# Tracing a nanobody's interface with a bacterial acyl-CoA thioesterase

Target, a bacterial acyl-CoA thioesterase: MARFSISDRVRWSDCDPLGIIHYSTYLRLFEVAEHEMFRACGLPYETLRKTGGVWLPRKALQAEFHSPAEMDEAVEIEAWFSHLGTTSLTMRFEVYREEDRVHRASGSLTVVCVSKETMAKYPLPEDVREKIARFVEP

Starting nanobody: EVKLVESGGGLVQPGGSLRLSCAASGSLSNFLVIGWYRQTPGKQRDLVADITSRGSTNYGDSVKGRFTISRDNTKNTVYLQMNSLKPEDTAVYYCYGLGTDTQHYWGQGTQVTVSS

In silico complex, binder last:
């Protein structure tokens, strides 16, 4: 399966005083990758938030830091859906230094589908499932 | 029980053609996406082609322009037309589907060998 990816750059504001990426920057990188992956599925965020009367609150976030990225470094963020459930989605992220593919970080984000009306778990709308299906890890 | 059964593999000369078939035991509407992966010895499975329930197609870079995926909903069968075959297309070809039940389905595979 070809994985979706984006490129980004570690910014001045992303770093601690020593010029090393702050760990919280990975949340920004994961979110941009997530949004762009959904856009590639035909579900830009505005469309996604309106679909089927549902909301996708974050349930779990995990990250592992393998090596420190530095200010002004170009990174590549790979993203895919590692699990499609009836009421949940898990996304995975891998971050590499773009120049030479040194592994910087890994991430995992799980969202749960809930009804906006009841706030209870609700099946992912069929349109959403159909559009993301080819990005789900086989 | 949901099953995917491949057929149409075999030996063919470079430049030749083959058509693979993947017959589903139930309706193709039970799959969000269905298609083909291939595996060469010592390597990971690679996407060859897939098609969604709405007919949107996707192809691996190495097969674009040479392979065509299609579906026949009345026969519940997905086809892979392989033209201009090359030795590097030699692999076991697997039918794969992601069901509306969120389950993953794999066929047993069919061997395609491209050799003079």
């Amino acid at each position: 399966m070809a994985r979706f990816s984006i490129s980004d750059r570690v910014r001045w504001s992303d770093c601690d005083p020593l010029g090393i990426i702050h760990y919280s920057t990975y949340l920004r990188l994961f979110e941009v990758a997530e949004h762009e992956m959904f856009r590639a599925c035909g579900l830009p965020y505005e469309t996604l938030r309106k679909t089927g009367g549902v909301w996708l609150p974050r349930k779990a976030l995990q990250a592992e830091f393998h090596s420190p990225a530095e200010m002004d470094e170009a990174v590549e963020i790979e993203a895919w859906f590692s699990h499609l459930g009836t009421t949940s989605l898990t996304m995975r992220f891998e971050v590499y230094r773009e120049e030479d593919r040194v592994h910087r970080a890994s991430g995992s984000l799980t969202v749960v589908c809930v009804s906006k009306e009841t706030m209870a778990k609700y099946p992912l709308p069929e349109d959403v499932r159909e559009k993301i299906a080819r990005f789900v890890e086989p | 029980e949901v099953k995917l059964v491949e057929s149409g593999g075999g030996l063919v000369q470079p430049g030749g053609s083959l058509r693979l078939s993947c017959a589903a035991s139930g309706s193709l509407s039970n799959f969000l996406v269905i298609g083909w992966y291939r595996q060469t010895p010592g390597k990971q499975r690679d996407l060859v082609a897939d098609i969604t329930s709405r007919g949107s197609t996707n192809y691996g870079d190495s097969v674009k322009g040479r392979f065509t995926i299609s579906r026949d909903n009345t026969k519940n069968t997905v086809y892979l037309q392989m033209n201009s075959l090359k030795p590097e297309d030699t692999a076991v070809y697997y039918c794969y589907g992601l069901g509306t039940d969120t389950q993953h389905y794999w066929g047993q595979g069919t061997q395609v060998t491209v050799s003079s």

The site on the target comprises a helical stretch (D127, R129, E130, K131, A133), the loop after it (R134, V136, E137, P138), the strand residue L84 with the adjoining G85 and T86, and the N-terminal M1 and A2. The binder approaches with all three CDRs and part of its framework. Its residues are numbered sequentially, not by an antibody scheme.

All structures and all effects of sequence changes here come from computer prediction, and none is measured. Each trial makes one edit to the template, meaning the best design so far.

## CDR2 beside the target's R134

Trial 1 is S56->F, replacing a serine that makes two hydrogen bonds to the target's R134, one involving backbone. The edit lowers predicted affinity sharply. F56 finds no lasting contact, and the binder's D50 salt bridge and N58 contact with R134 also disappear. The bulky ring probably disturbs the whole group of residues holding this arginine.

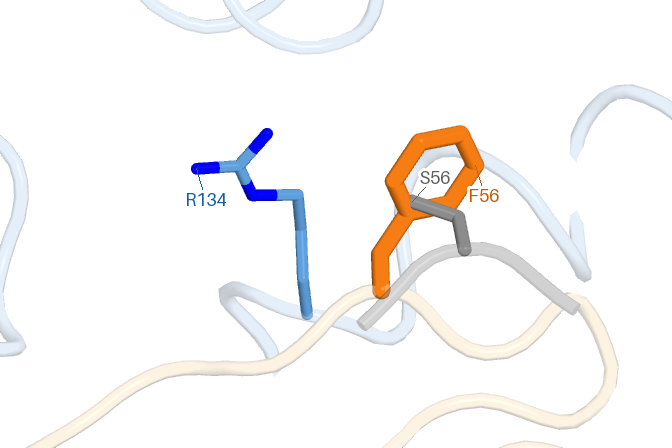
S56->F beside the target's R134, with the old side chain gray, the new one orange and target residues blue. In every panel, a dashed line is a polar contact in that particular model; some don't hold up in repeat predictions, and the text doesn't count them.

Trial 2 is N58->F, at a position resting against the target's R134. With this edit, the complex is expected to be more stable. F58 keeps R134 and also reaches the target's A2. In the binder's framework, Y37 gains a hydrogen bond to the backbone of the target's M1, and L47 settles against that residue. The ring likely supplies a broad nonpolar surface linking the arginine to the N-terminus. N58->F enters the template.

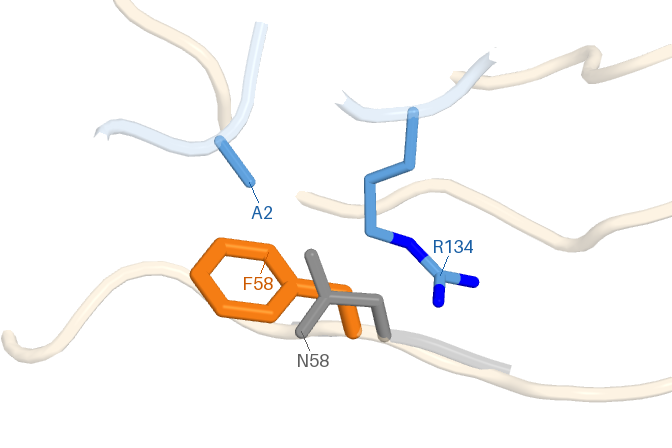
N58->F with the target's A2 and R134.

## CDR1 on the helix

Trial 3 is L32->Q. The binder's leucine lies across the target's R129, E130 and A133. Predicted affinity turns out far lower, and the binder has no dependable placement. Although two of those neighbors are charged, their side chains have hydrocarbon stems, which may suit leucine better than a polar amide.

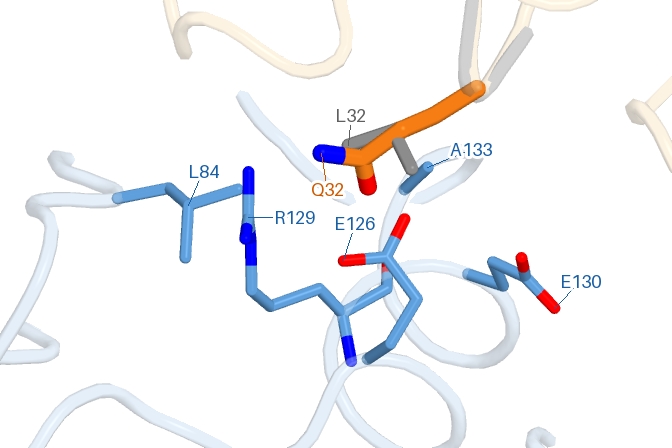
L32->Q, laid onto the earlier design's pose, with the target's L84, E126, R129, E130 and A133.

## The base of CDR3

Trial 4 is Y96->G, removing a ring that sits against the target's P138. In the prediction, this variant underperforms the template. G96 holds no contact, and the interface shifts. The binder's Y37 leaves P138 and rests against M1, L47 loses M1, and L32 loses R129, while its T52 and S53 pick up the target's E130. Those additions apparently fail to replace the fit of an aromatic ring against proline.

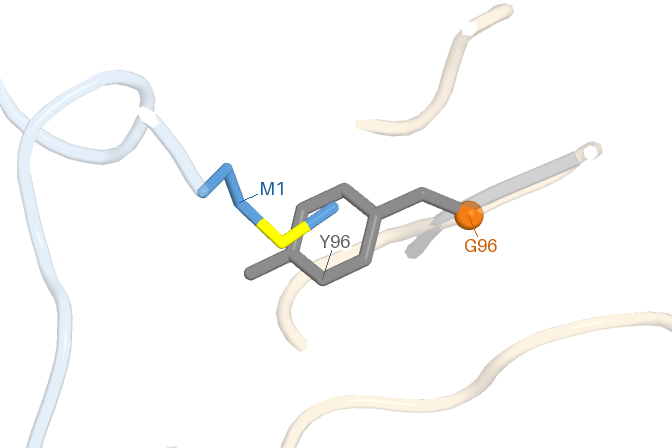
Y96->G near the target's M1, with the old binder laid onto the new pose.

Trial 5, Y96->V, replaces the same P138 partner with a small branched side chain. Computed affinity stands far below the template's. V96 has no stable contact either, suggesting that this position needs tyrosine's reach. The contacts leave unclear why valine fares worse than glycine.

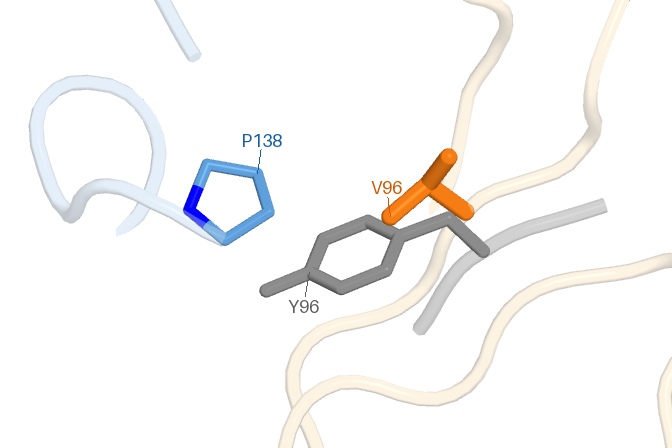
Y96->V with the target's P138.

## Around R134 and the N-terminus

Trial 6 is S56->W, at the serine hydrogen-bonded twice to the target's R134. The model suggests that this greatly hinders recognition. W56 keeps only the backbone bond, although the binder's S53 gains a bond to the target's E130. Losing the small hydroxyl-bearing side chain seems to outweigh that gain.

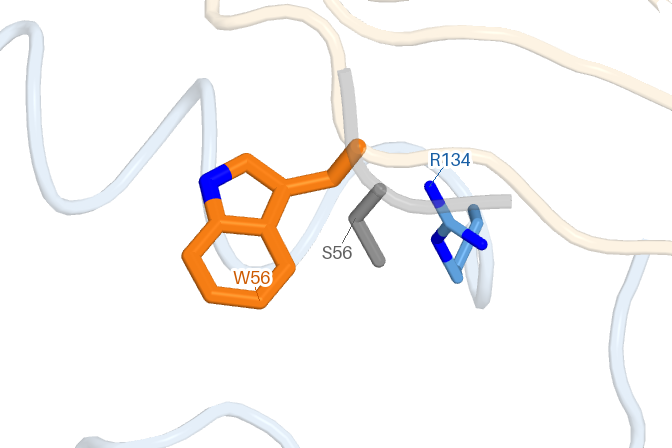
S56->W with the target's R134.

Trial 7 is D50->Y. The binder's aspartate lies against the target's R134 and forms a salt bridge with it. The edit cuts predicted affinity steeply, and no convincing binding arrangement emerges. Tyrosine removes the negative charge and adds bulk, and either change could unsettle the arginine.

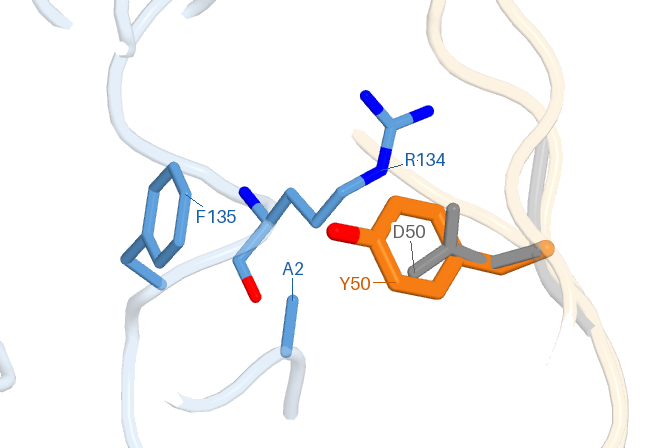
D50->Y, laid onto the earlier design's pose, with the target's A2, R134 and F135.

Trial 8 is F58->K, exchanging the ring that spans the target's A2 and R134. The resulting complex is expected to be less stable. K58 still meets R134 but loses A2. The binder's Y37 loses its bond to M1, and D50 nestles less closely against R134. Lysine's long stem may partly stand in for the ring, but it is narrower and brings positive charge near an arginine.

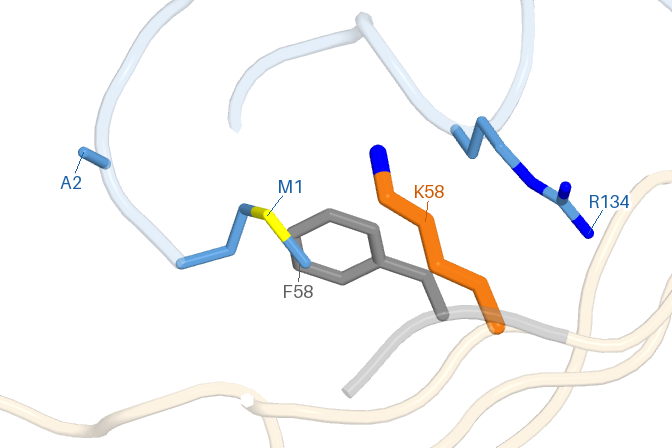
F58->K with the target's M1, A2 and R134.

Trial 9, D50->N, swaps the salt-bridge partner of the target's R134 for a neutral residue of similar shape. Modelled affinity comes out much lower. N50 only grazes R134, the binder's S56 loses both hydrogen bonds, and F58 loses the target's A2. Because size hardly changes, this points to the charge as what organizes these contacts.

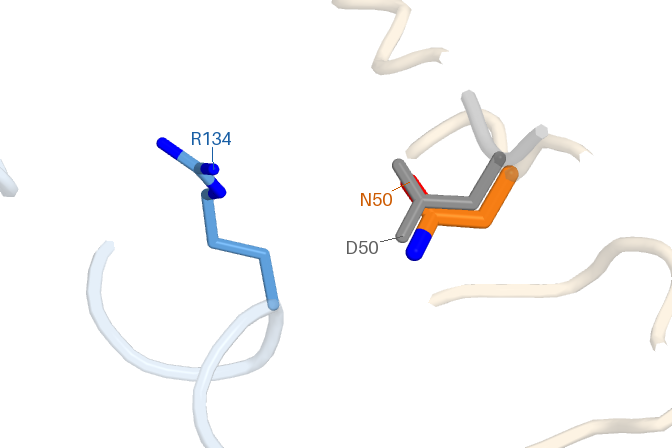
D50->N with the target's R134.

Trial 10 is F58->P, again replacing the ring against the target's A2 and R134. Its predicted binding falls far short of the template's, with no reliable docking position. Proline lacks the ring's reach and may also distort the local backbone.

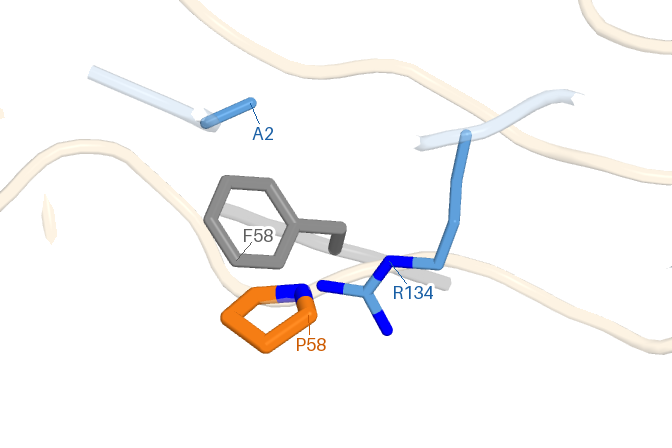
F58->P with the target's A2 and R134.

## Nonpolar side chains near A133

Trial 11 is L32->M, at the leucine covering the target's R129, E130 and A133. Predicted affinity stands far below that of the template, and the binder's position becomes uncertain. Methionine is also nonpolar, so leucine's compact, branched shape may matter as well as its hydrophobicity.

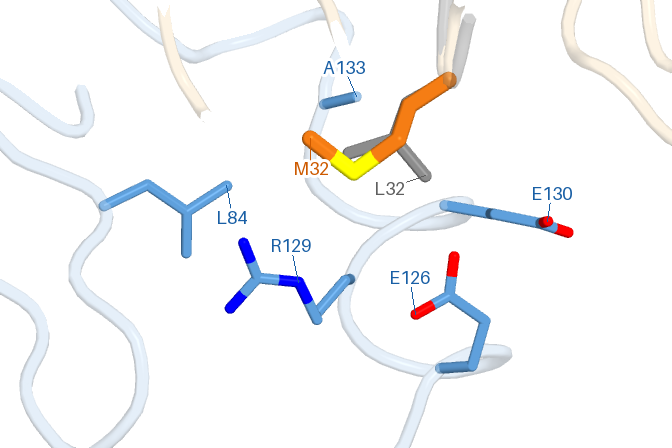
L32->M with the target's L84, E126, R129, E130 and A133.

Trial 12 is L98->K in CDR3, where leucine contacts the target's A133 and V136. The model indicates severely impaired recognition and offers no trustworthy arrangement of the pair. A charged amine is probably costly against two nonpolar side chains that cannot compensate for its lost water.

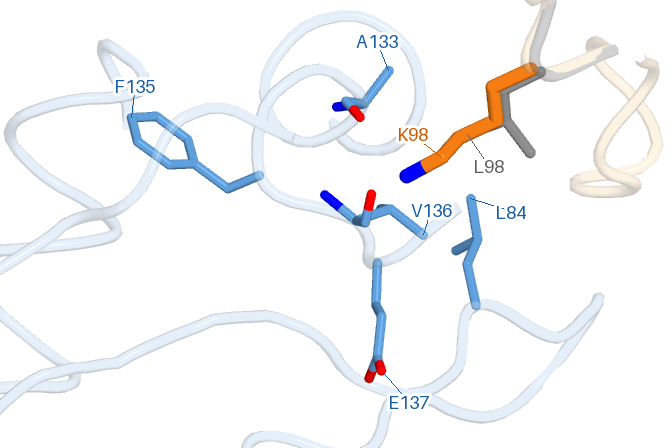
L98->K, laid onto the earlier design's pose, with the target's L84, A133, F135, V136 and E137.

## From CDR2 to CDR1

Trial 13 is F58->T, shortening the side chain that covers the target's A2 and R134. This lowers predicted affinity greatly. T58 merely brushes both, while the binder's D50 loses its close fit and salt bridge with R134, and S56 loses its backbone bond. A large side chain here appears to support the neighboring polar contacts.

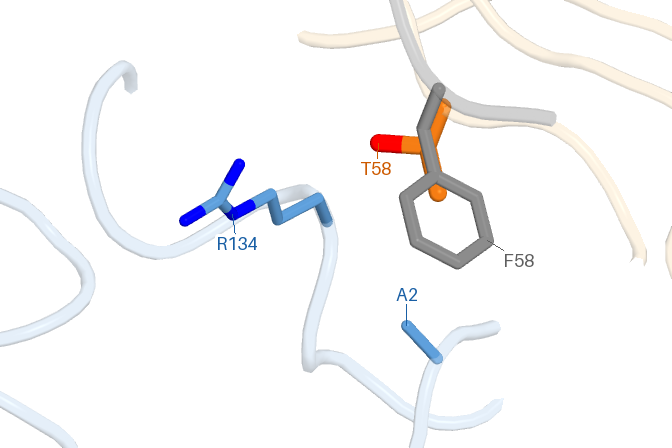
F58->T with the target's A2 and R134.

Trial 14 is L32->P, at the binder's contact with the target's R129, E130 and A133. The complex is expected to be far less stable, and no clear binding mode is found. Like glutamine and methionine, proline presumably cannot reproduce leucine's fit, and it may reshape CDR1 too.

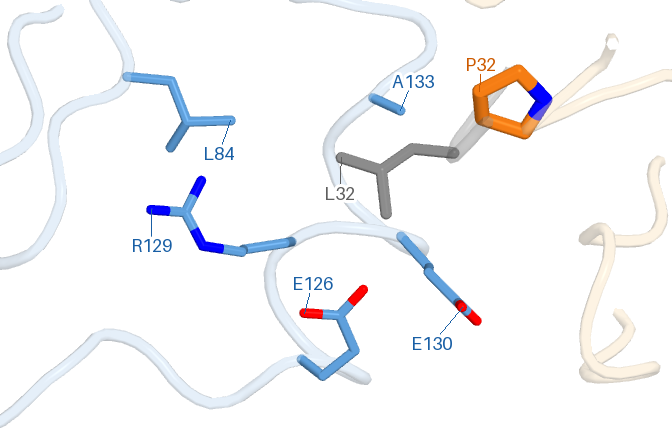
L32->P with the target's L84, E126, R129, E130 and A133.

Trial 15 is V33->L, lengthening a CDR1 side chain that touches the target's A133. Predicted affinity turns out higher. L33 keeps A133 and extends to R134, plausibly adding nonpolar cover for the arginine without displacing its polar partners. V33->L joins N58->F in the template.

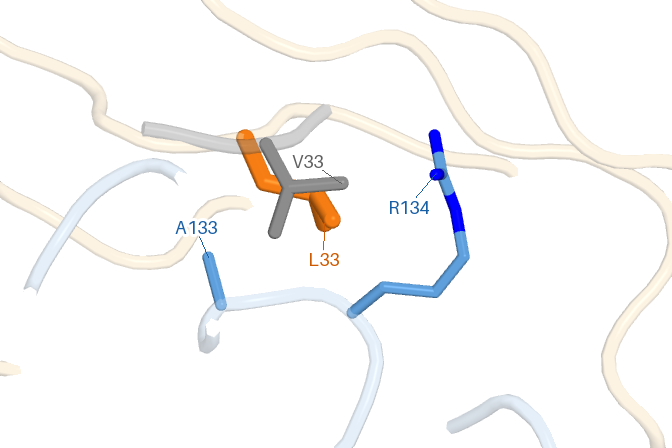
V33->L with the target's A133 and R134.

## The polar side of CDR2

Trial 16 is T57->S, at a residue only marginally in contact with the target's R134. In predicted binding, the variant roughly matches the template. S57 is just as peripheral, so the missing methyl group probably contributes little. The template keeps T57.

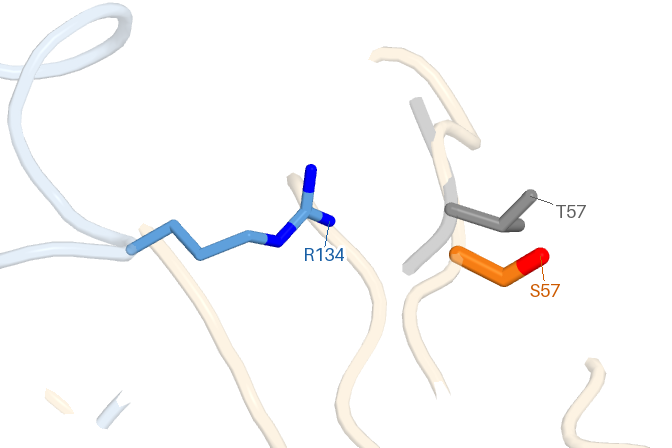
T57->S with the target's R134.

Trial 17 is R54->E. The binder's arginine forms salt bridges with the target's D127 and E130, while lying near the like-charged K131. Computed affinity stands far below the template's, and the binder cannot be placed with confidence. Glutamate might suit K131, but repulsion from the two acids likely dominates.

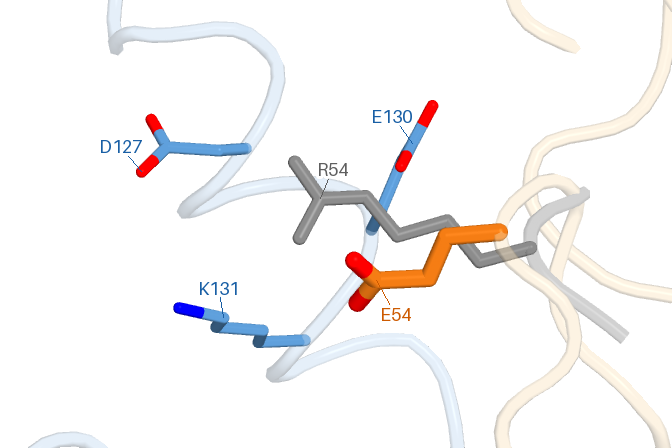
R54->E with the target's D127, E130 and K131.

Trial 18 is S56->M, replacing the serine that bonds twice to the target's R134. The model suggests weaker recognition. M56 keeps only the backbone bond, and the binder's D50 loses some close contact with R134. The loss is milder than with phenylalanine or tryptophan, perhaps because methionine is flexible, but none of the three supplies serine's hydroxyl.

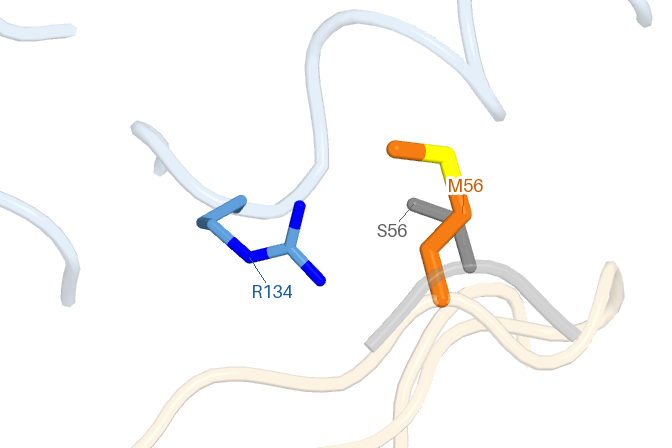
S56->M with the target's R134.

## The assembled interface

The best design overall carries V33->L and N58->F. It is predicted to bind far better than the starting nanobody, with a confidently modelled interface.

Final nanobody: EVKLVESGGGLVQPGGSLRLSCAASGSLSNFLLIGWYRQTPGKQRDLVADITSRGSTFYGDSVKGRFTISRDNTKNTVYLQMNSLKPEDTAVYYCYGLGTDTQHYWGQGTQVTVSS

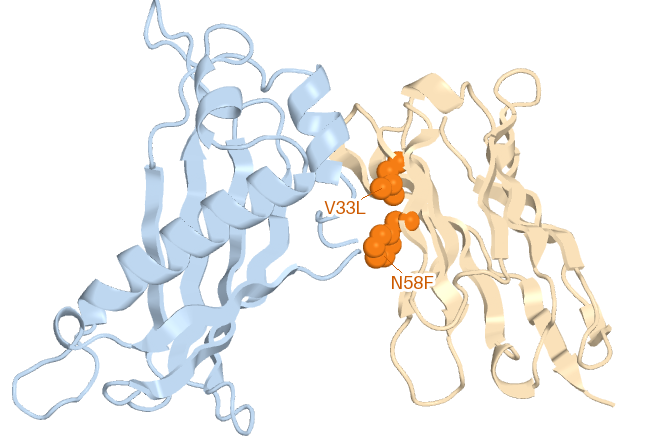
The whole final complex, with the target pale blue, the binder pale orange and the side chains that differ from the start as orange spheres.

## What the target asks of a binder

The predictions favor surrounding the target's R134 with complementary groups: a negative charge at binder position 50, a small hydrogen-bonding serine at 56, leucine at 33 and phenylalanine at 58, which also reaches the target's A2. Position 57 tolerates serine or threonine.

Along the target's helix, they favor binder R54 opposite D127 and E130, L32 across R129 and E130, and nonpolar L98 against A133 and V136. The target's P138 is best met by a ring at binder position 96, alongside Y37, H104 and W106. The binder's Y37 and L47 also engage the target's M1, T100 makes a backbone hydrogen bond with R129, and T102 meets L84 and G85. Of the residues around P138, only Y96 is probed by an edit, and these further contacts are untested as well.

The predictions argue against neutralizing binder D50, reversing the charge at 54, putting lysine at 98, adding bulk at 56, or giving up the rings at 58 and 96. At 32, even a swap to another nonpolar residue is disfavored.